User: The target is a DUF3060 domain-containing protein from Mycobacteriaceae.

Target sequence: MSRKAWGTALLAGLLTVPFTVAAPNAAAINDDTHIVGTGITQTLDCHNGTLLVNGSGNTITAFGTCWAVTVQGSSNTVIADTIVNDVTAYGFNQTVIFHNGDPALIDVGRQLGLGNRLAKIP

Starting nanobody sequence: EVQLVESGGGLVQPGRSLTLSCAASGFSLSDYMSGWYRQAPGKQRELVAAIFGEYTYYADSVKGRFTISRDNAKNSIYLQMNSLRPEDTALYYCAAVNLADPSRAYWGQGTQVTVSS

Structure prediction before any mutation:
Amino acid sequence: MSRKAWGTALLAGLLTVPFTVAAPNAAAINDDTHIVGTGITQTLDCHNGTLLVNGSGNTITAFGTCWAVTVQGSSNTVIADTIVNDVTAYGFNQTVIFHNGDPALIDVGRQLGLGNRLAKIP
Amino acid sequence: EVQLVESGGGLVQPGRSLTLSCAASGFSLSDYMSGWYRQAPGKQRELVAAIFGEYTYYADSVKGRFTISRDNAKNSIYLQMNSLRPEDTALYYCAAVNLADPSRAYWGQGTQVTVSS
Repeated sequence: MSRKAWGTALLAGLLTVPFTVAAPNAAAINDDTHIVGTGITQTLDCHNGTLLVNGSGNTITAFGTCWAVTVQGSSNTVIADTIVNDVTAYGFNQTVIFHNGDPALIDVGRQLGLGNRLAKIP
Repeated sequence: EVQLVESGGGLVQPGRSLTLSCAASGFSLSDYMSGWYRQAPGKQRELVAAIFGEYTYYADSVKGRFTISRDNAKNSIYLQMNSLRPEDTALYYCAAVNLADPSRAYWGQGTQVTVSS
């Protein structure tokens, strides 16, 4: 099964191209930010994109404006400033709280009582 | 026509092990979030363990003793229960929610686990 894992040797040679995003900031491409892992604590700016958190026990503080926030997994926490379109949770015991915006709040599995909390706070 | 059928319950002595099985029919478990719940007489039903893709969750009272797993080829989830204690005595239920239609949860009828000398 090919994972589109082309040779990246040419991309290494292109690291001299001026771009502002380093590889360790969770692969923020096309204004979307992907956090993948366990126990990551990070503060970031969504840049009007989608924040996707996949993993366990991650704590993300997102300043600025997020278009959307999606959490997938277990015990992830996102504290955001502004969320515009939606907040979506897949999994268990996750918290997404935010101060501004009126996004749709979508707790997949709410009927199973999986302990997710999606809420606007003062 | 979604069905969840639990099996593997029984009477065991403290410190022993049991494996519960939950077989799903009418749908593919890979499209669902699922878990094990238990209810002892006079108590509220509580979440014991859950699985979604590669992610698992365990209640604090069972961490380190219970392991949830899924076998997509058999369309089943399992609960391996080790080091059983009398307080694990309960009716154990399997439950699932469709990721594409999360407004409904599906529940099995339960399998009894009794841990007693």

Model: All structures and binding effects discussed here are computed predictions, not measurements.

User: Numbering the nanobody sequentially, do Met33 to Leu, Ile51 to Phe and Tyr55 to Leu make it stickier to the target?

Model: In the starting design, our template, Met33 in CDR1 rests against the target's Tyr90, Val108 and Leu114. In CDR2, Ile51 grazes target Phe92, and Tyr55 covers target Gly55, Gln72 and Gly73. The mutant is predicted to be far less sticky. It has no reliable pose, so the loss cannot be traced to one replacement.

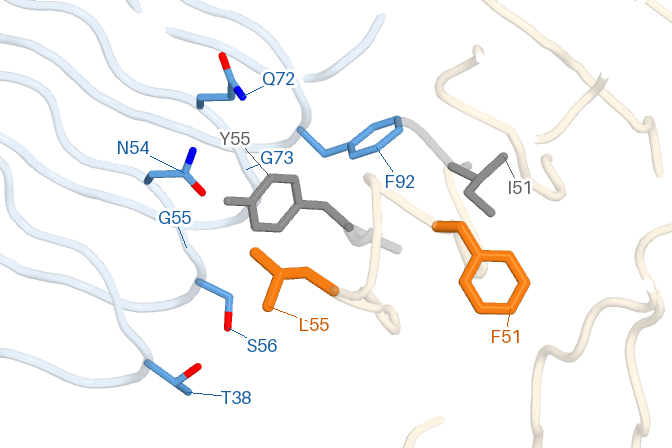
Tyr55 to Leu and Ile51 to Phe near target Gly55, Gly73 and Phe92, with old side chains gray, new ones orange and target residues blue. In every panel, a dashed line is a polar contact in that particular model; the text counts only contacts that most of the models share.

User: Does the mutant with Phe52 to Val and Leu99 to Tyr lose affinity?

Model: Phe52 in CDR2 contacts the target's Gln72, Tyr90 and Phe92, and Leu99 in CDR3 also meets Tyr90. Yes, predicted affinity is lost. No dependable pose shows whether the smaller residue at 52 or the larger one at 99 is responsible.

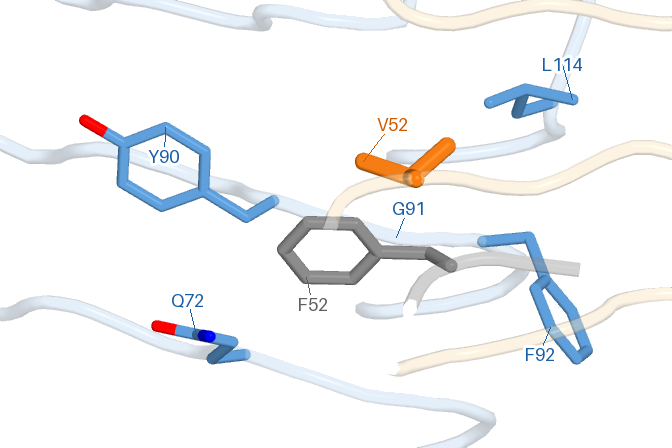
Phe52 to Val beside target Gln72, Tyr90 and Phe92.

User: What does Met33 to Ile do to the strength of the complex?

Model: Met33 lies among the target's Tyr90, Val108 and Leu114. The replacement is predicted to strengthen the complex, and this mutant becomes the template. Ile33 touches target Phe92 and Leu114, while the binder's framework Trp107 gains contact with target Leu112. A stiffer, branched side chain may fit this hydrophobic patch better than flexible methionine.

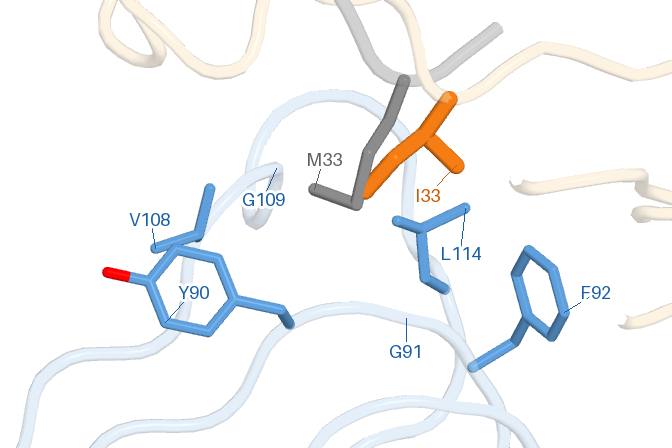
Met33 to Ile among target Tyr90, Phe92, Val108 and Leu114.

User: Would Phe52 to Val with Tyr57 to Asn disrupt binding?

Model: Phe52 spans the target's Gln72, Tyr90 and Phe92, and Tyr57, also in CDR2, leans on target Phe92 and Asn93. Yes, modelled binding suffers. Asn57 keeps Phe92 and hydrogen-bonds to Asn93, but Val52 reaches only Phe92. The new bond and some added contacts elsewhere apparently cannot make up for removing both rings.

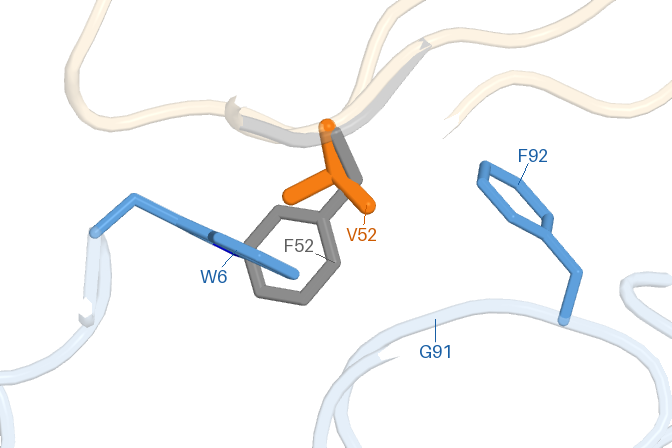
Phe52 to Val near target Trp6, Gly91 and Phe92, with the old binder laid onto the new pose.

User: How does the Phe52 to Ala mutant compare with the template in affinity?

Model: Here the only change is to the ring touching target Gln72, Tyr90 and Phe92. Predicted affinity falls far short of the template's, and no trustworthy pose emerges. Alanine's methyl group is probably too small to bridge the target's two aromatic side chains.

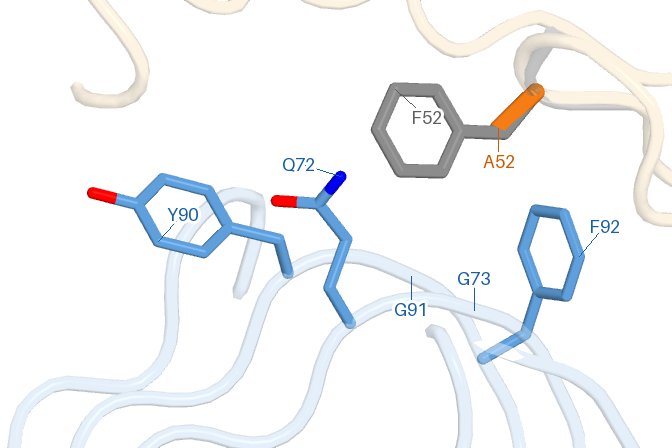
Phe52 to Ala laid onto the template's pose, near target Gln72, Tyr90 and Phe92.

User: Is the combination of Tyr55 to His, Ser103 to Asn and Ala105 to Ser an upgrade for binding?

Model: Tyr55 hydrogen-bonds to the target's Asn54 and covers its Gly55 and Gly73. In CDR3, Ser103's backbone bonds to target Gln111, and Ala105 touches target Gln111 and Leu112. No, it's a large predicted downgrade. His55 keeps the glycines and adds target Phe92 but lacks the Asn54 bond. Asn103 retains the backbone bond, and the more polar Ser105 leaves Leu112. Either loss could contribute.

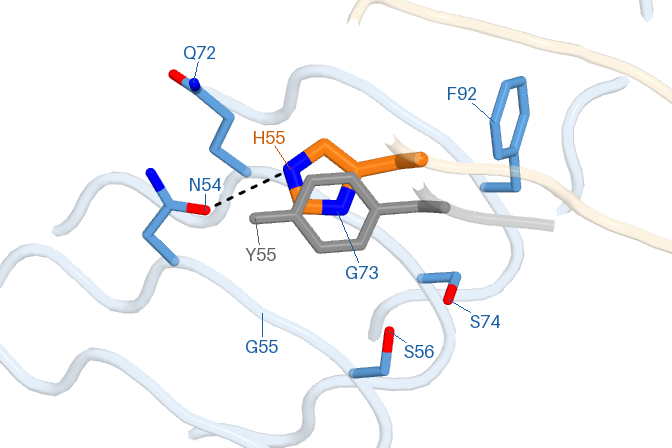
Tyr55 to His beside target Asn54, Gly55, Gly73 and Phe92.

User: Does Ala96 to Ser make the binder stickier?

Model: Ala96 in CDR3 only brushes the target's Leu112. No, the mutant is modelled as about equally sticky, so the template stays. Ser96 is just as peripheral, which may explain why its hydroxyl is tolerated, although the binder's Ala105 slips off Leu112.

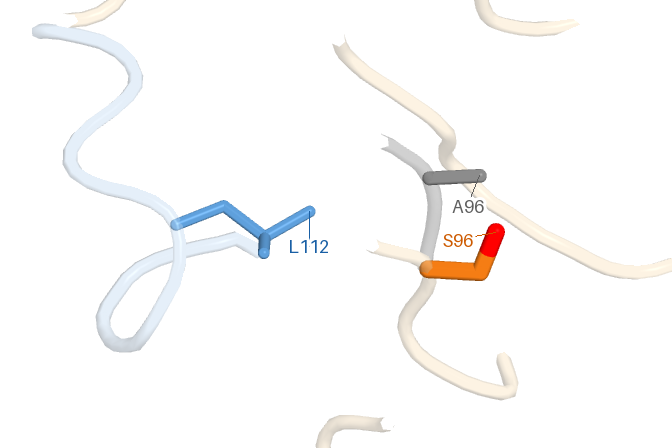
Ala96 to Ser near target Leu112.

User: Does the mutant with Leu99 to Phe and Pro102 to Thr lose affinity?

Model: In this template, Leu99 skims the target's Tyr90. Pro102, also in CDR3, sits against target Val108 and bonds through its backbone to target Gln111. Yes, computed affinity drops. Yet Phe99 meets Tyr90 more fully and Thr102 keeps proline's partners, so the contacts don't explain it. Losing proline's rigidity is one possibility.

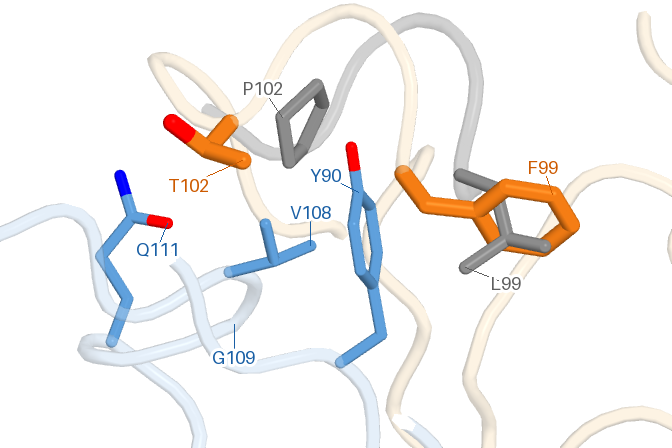
Pro102 to Thr and Leu99 to Phe near target Tyr90, Val108 and Gln111.

User: What do Tyr57 to Ile and Val97 to Asn do to the strength of the complex?

Model: Tyr57 contacts the target's Phe92 and Asn93, and Val97 in CDR3 nestles against target Gly109 and Leu112. The pair is predicted to weaken the complex greatly, leaving its pose uncertain. A polar amide beside Leu112 could be costly, but its effect cannot be separated from the change at 57.

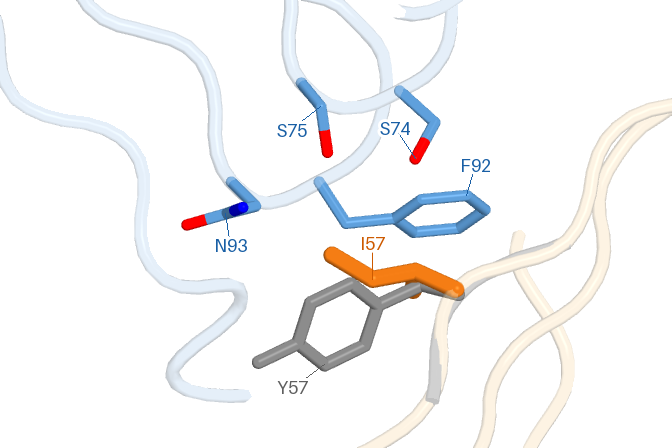
Tyr57 to Ile laid onto the template's pose, near target Phe92 and Asn93.

User: Would Tyr57 to Trp with Ser103 to Pro disrupt binding?

Model: Tyr57 lies along target Phe92 and Asn93, while Ser103 makes its backbone bond to target Gln111. Yes, binding is expected to weaken. The new residues keep those contacts, and Pro103 adds target Val108. However, the binder's Pro102 loses Val108 and its Val97 loses target Gly109, so a second proline may shift CDR3 unfavorably. Tryptophan's bulk could also matter.

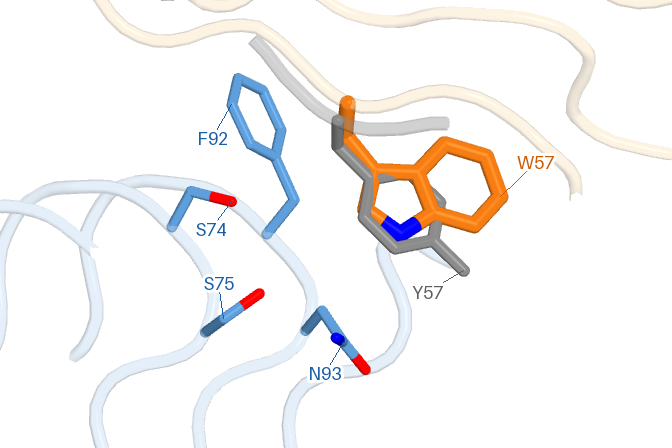
Tyr57 to Trp beside target Phe92 and Asn93.

User: How does the Ala50 to Tyr mutant compare with the template?

Model: Ala50 in CDR2 sits directly against the target's Phe92. The mutant falls far short in predicted affinity and has no convincing pose. There is probably too little room for a tyrosine ring where a methyl group already reaches the target.

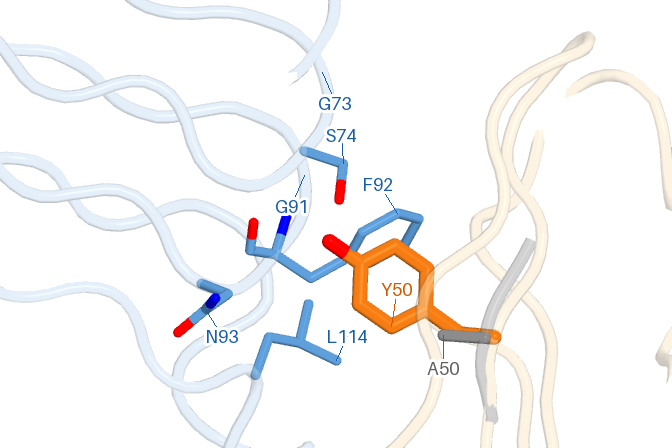
Ala50 to Tyr laid onto the template's pose, near target Phe92, Asn93 and Leu114.

User: Is Phe52 to Ile with Tyr57 to Ile an upgrade?

Model: Both rings touch target Phe92, with Phe52 also reaching the target's Gln72 and Tyr90, and Tyr57 its Asn93. No, it's a downgrade in predicted binding. Both isoleucines keep Phe92, and Ile52 picks up target Trp6, but their other contacts vanish. Hydrophobicity alone seems a poor substitute for the reach of the rings.

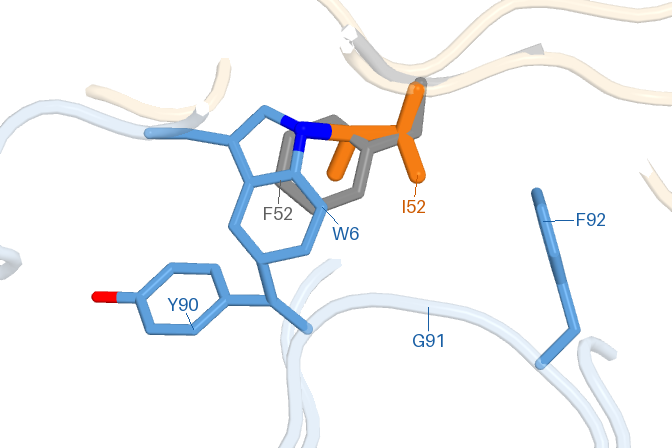
Phe52 to Ile near target Trp6, Tyr90 and Phe92, with the old binder laid onto the new pose.

User: Do Ile33 to Thr and Tyr55 to Met make the binder stickier?

Model: Ile33 meets the target's Phe92 and Leu114, while Tyr55 covers target Gly55 and Gly73 and bonds to Asn54. No, the mutant is predicted to be far less sticky, and it cannot be placed reliably. Threonine brings a hydroxyl to a hydrophobic patch, and methionine lacks a flat ring to lay over the glycines. Either might hurt.

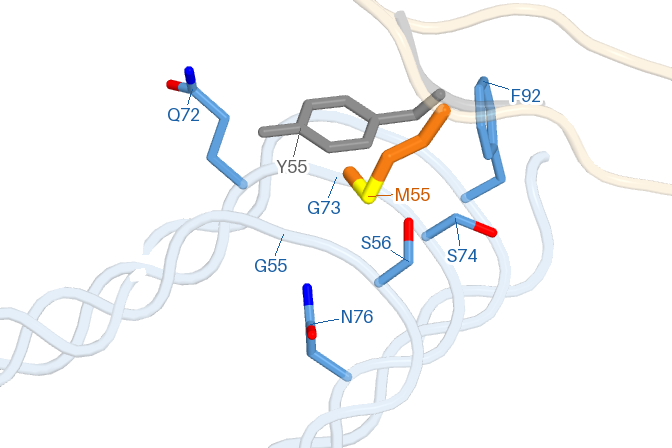
Tyr55 to Met laid onto the template's pose, near target Gly55, Gly73 and Phe92.

User: Does the mutant with Tyr57 to Lys and Asn98 to Ser lose affinity?

Model: Tyr57 rests on the target's Phe92 and Asn93, whereas Asn98 in CDR3 has no lasting target contact. No, it gains predicted affinity, and both replacements enter the template. Lys57 runs along target Phe92 and Leu114 and hydrogen-bonds to Asn93. The binder's Tyr55 also reaches Phe92, and Ser98 grazes target Val108. Lysine's hydrocarbon stem and polar tip plausibly suit this mixed surface, though Ser98 may contribute.

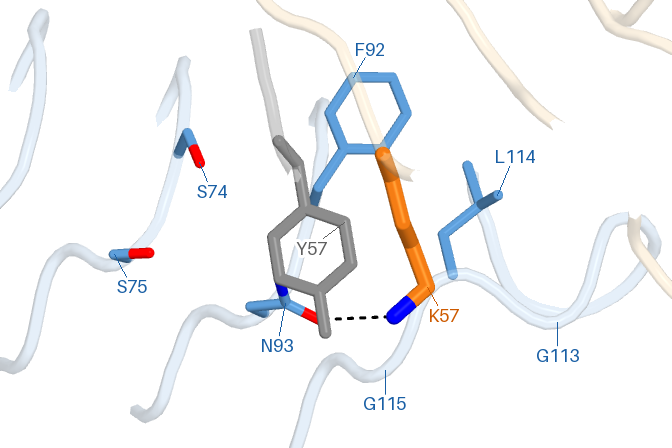
Tyr57 to Lys beside target Phe92, Asn93 and Leu114.

User: What does Ser34 to Met do to the strength of the complex?

Model: Ser34 in CDR1 makes no persistent contact with the target. Nothing notable happens to predicted strength, so the template keeps serine. Met34 doesn't engage the target either, which probably explains the indifference.

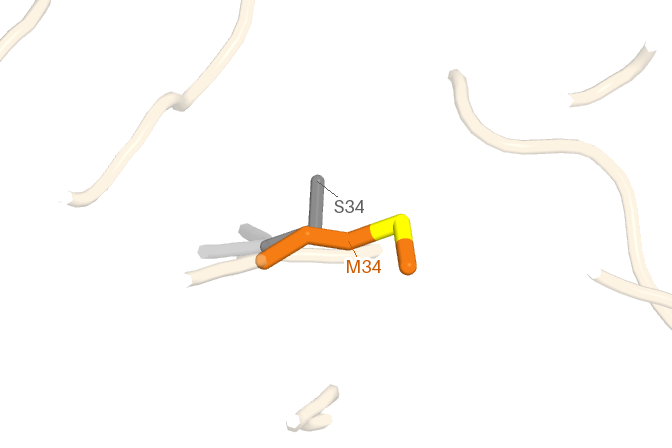
Ser34 to Met, with no target residue close enough to draw.

User: Would Leu29 to Ile, Ser34 to Met and Gly53 to Arg together disrupt binding?

Model: Leu29 and Ser34 in CDR1 and Gly53 in CDR2 all lack consistent target contacts. No, predicted binding is greatly enhanced, and all three replacements join the template. Arg53 hydrogen-bonds to the target's Asn54 and Gln72, while Ile29 and Met34 stay off the interface. The backbone of the binder's Asp31 gains a bond to target Tyr90, though CDR3 gives up some contact with target Gln111. Arginine's reach to those polar side chains is the likeliest explanation, but it is not tested alone, and the CDR1 replacements may help shape their loop.

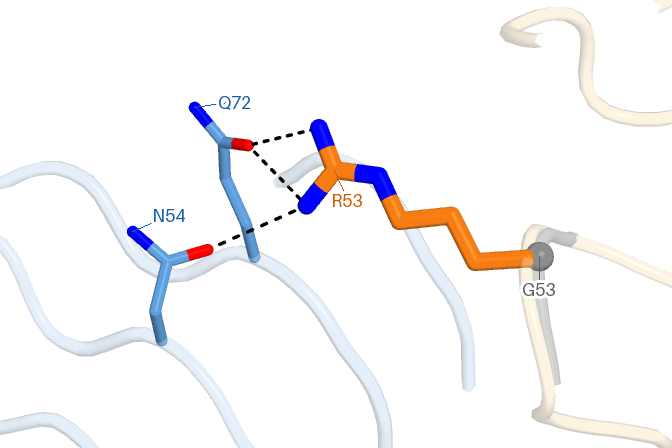
Gly53 to Arg beside target Asn54 and Gln72.

User: How does the Lys57 to Leu mutant compare with this template?

Model: Lys57 touches the target's Phe92 and Leu114 and bonds to its Asn93. The mutant falls far short in computed affinity. Leu57 keeps both hydrophobic contacts but cannot make that hydrogen bond, and the binder's Asp31 and Ile33 lose their hold on target Tyr90. This suggests that lysine's polar tip matters, perhaps by helping to seat the wider interface.

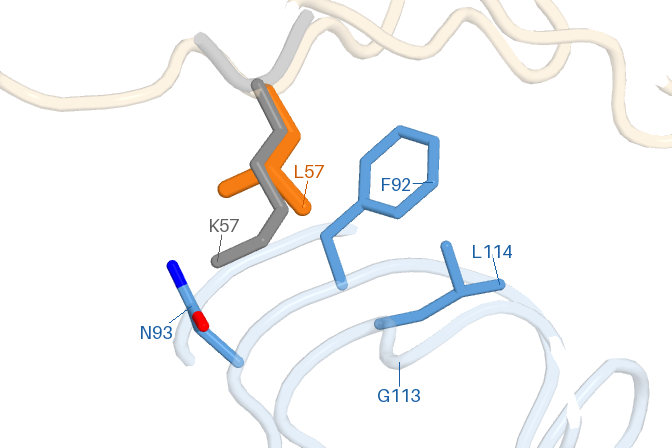
Lys57 to Leu beside target Phe92, Asn93 and Leu114.

User: Is the combination of Tyr55 to Leu, Ser98 to Ile and Leu99 to Val an upgrade?

Model: Tyr55 now spreads over the target's Gly55, Ser56, Gly73, Ser74 and Phe92. Ser98 brushes target Tyr90 and Val108, and Leu99 leans on Tyr90. No, it's a large downgrade in predicted binding. Leu55 misses Gly55 and Ser56, Ile98 has no stable contact, and Val99 keeps Tyr90. The binder's Arg53 also loses its bond to target Gln72. Reduced coverage by CDR2 is a plausible cause, though the CDR3 replacements may share the blame.

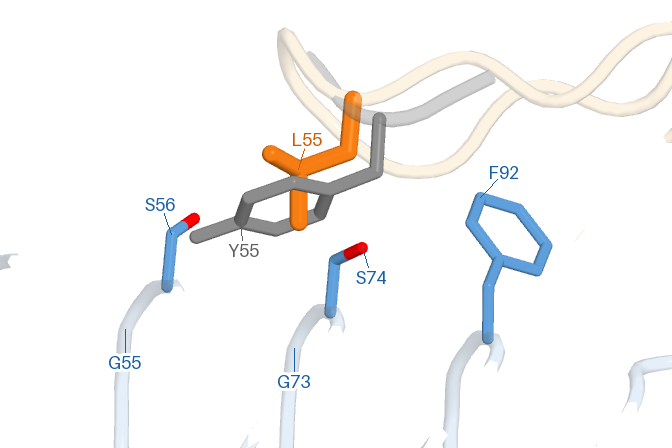
Tyr55 to Leu near target Gly55, Ser56, Gly73, Ser74 and Phe92.

User: Which design is best overall, and what does this target want from a binder?

Model: The best carries Leu29 to Ile, Met33 to Ile, Ser34 to Met, Gly53 to Arg, Tyr57 to Lys and Asn98 to Ser. It is predicted to bind far better than the starting design, with a confidently modelled interface.

Final sequence: EVQLVESGGGLVQPGRSLTLSCAASGFSISDYIMGWYRQAPGKQRELVAAIFREYTKYADSVKGRFTISRDNAKNSIYLQMNSLRPEDTALYYCAAVSLADPSRAYWGQGTQVTVSS

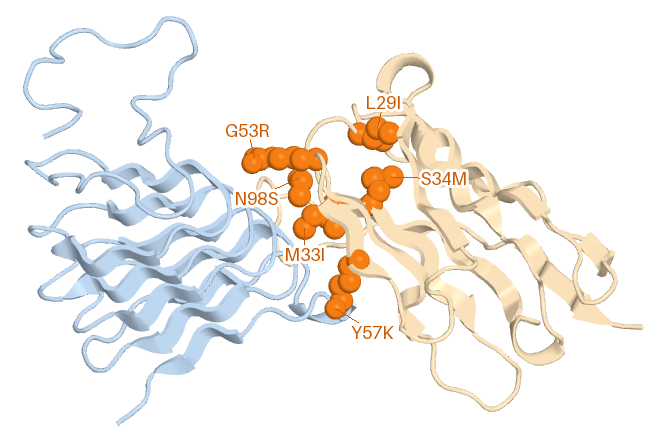
The whole final complex, with the target pale blue, the binder pale orange and side chains that differ from the start as orange spheres.

The predictions favor a close hydrophobic fit around the target's Tyr90, Phe92 and Leu114, supplied by the binder's branched Ile33, small Ala50 and aromatic Phe52. Beside that patch, they favor long hydrogen-bond donors: Lys57 for target Asn93 and, on less direct evidence, Arg53 for target Asn54 and Gln72. The binder's Tyr55 lies over the target's glycine and serine loops. Every mutant replacing it fares much worse, although each carries other replacements too.

The target's stretch from Val108 to Leu112 is held by the binder's nonpolar Val97, Pro102 and Ala105 and by backbone hydrogen bonds from CDR3. Framework Tyr37 and Trp107 both meet target Leu112, with Tyr37 also bonding to its backbone.

The clearest things to avoid are bulk at binder position 50, a small side chain at 52 and a purely hydrophobic one at 57. Combined replacements also caution against polar residues at 33 and 97, and against removing the proline at 102 or adding one at 103.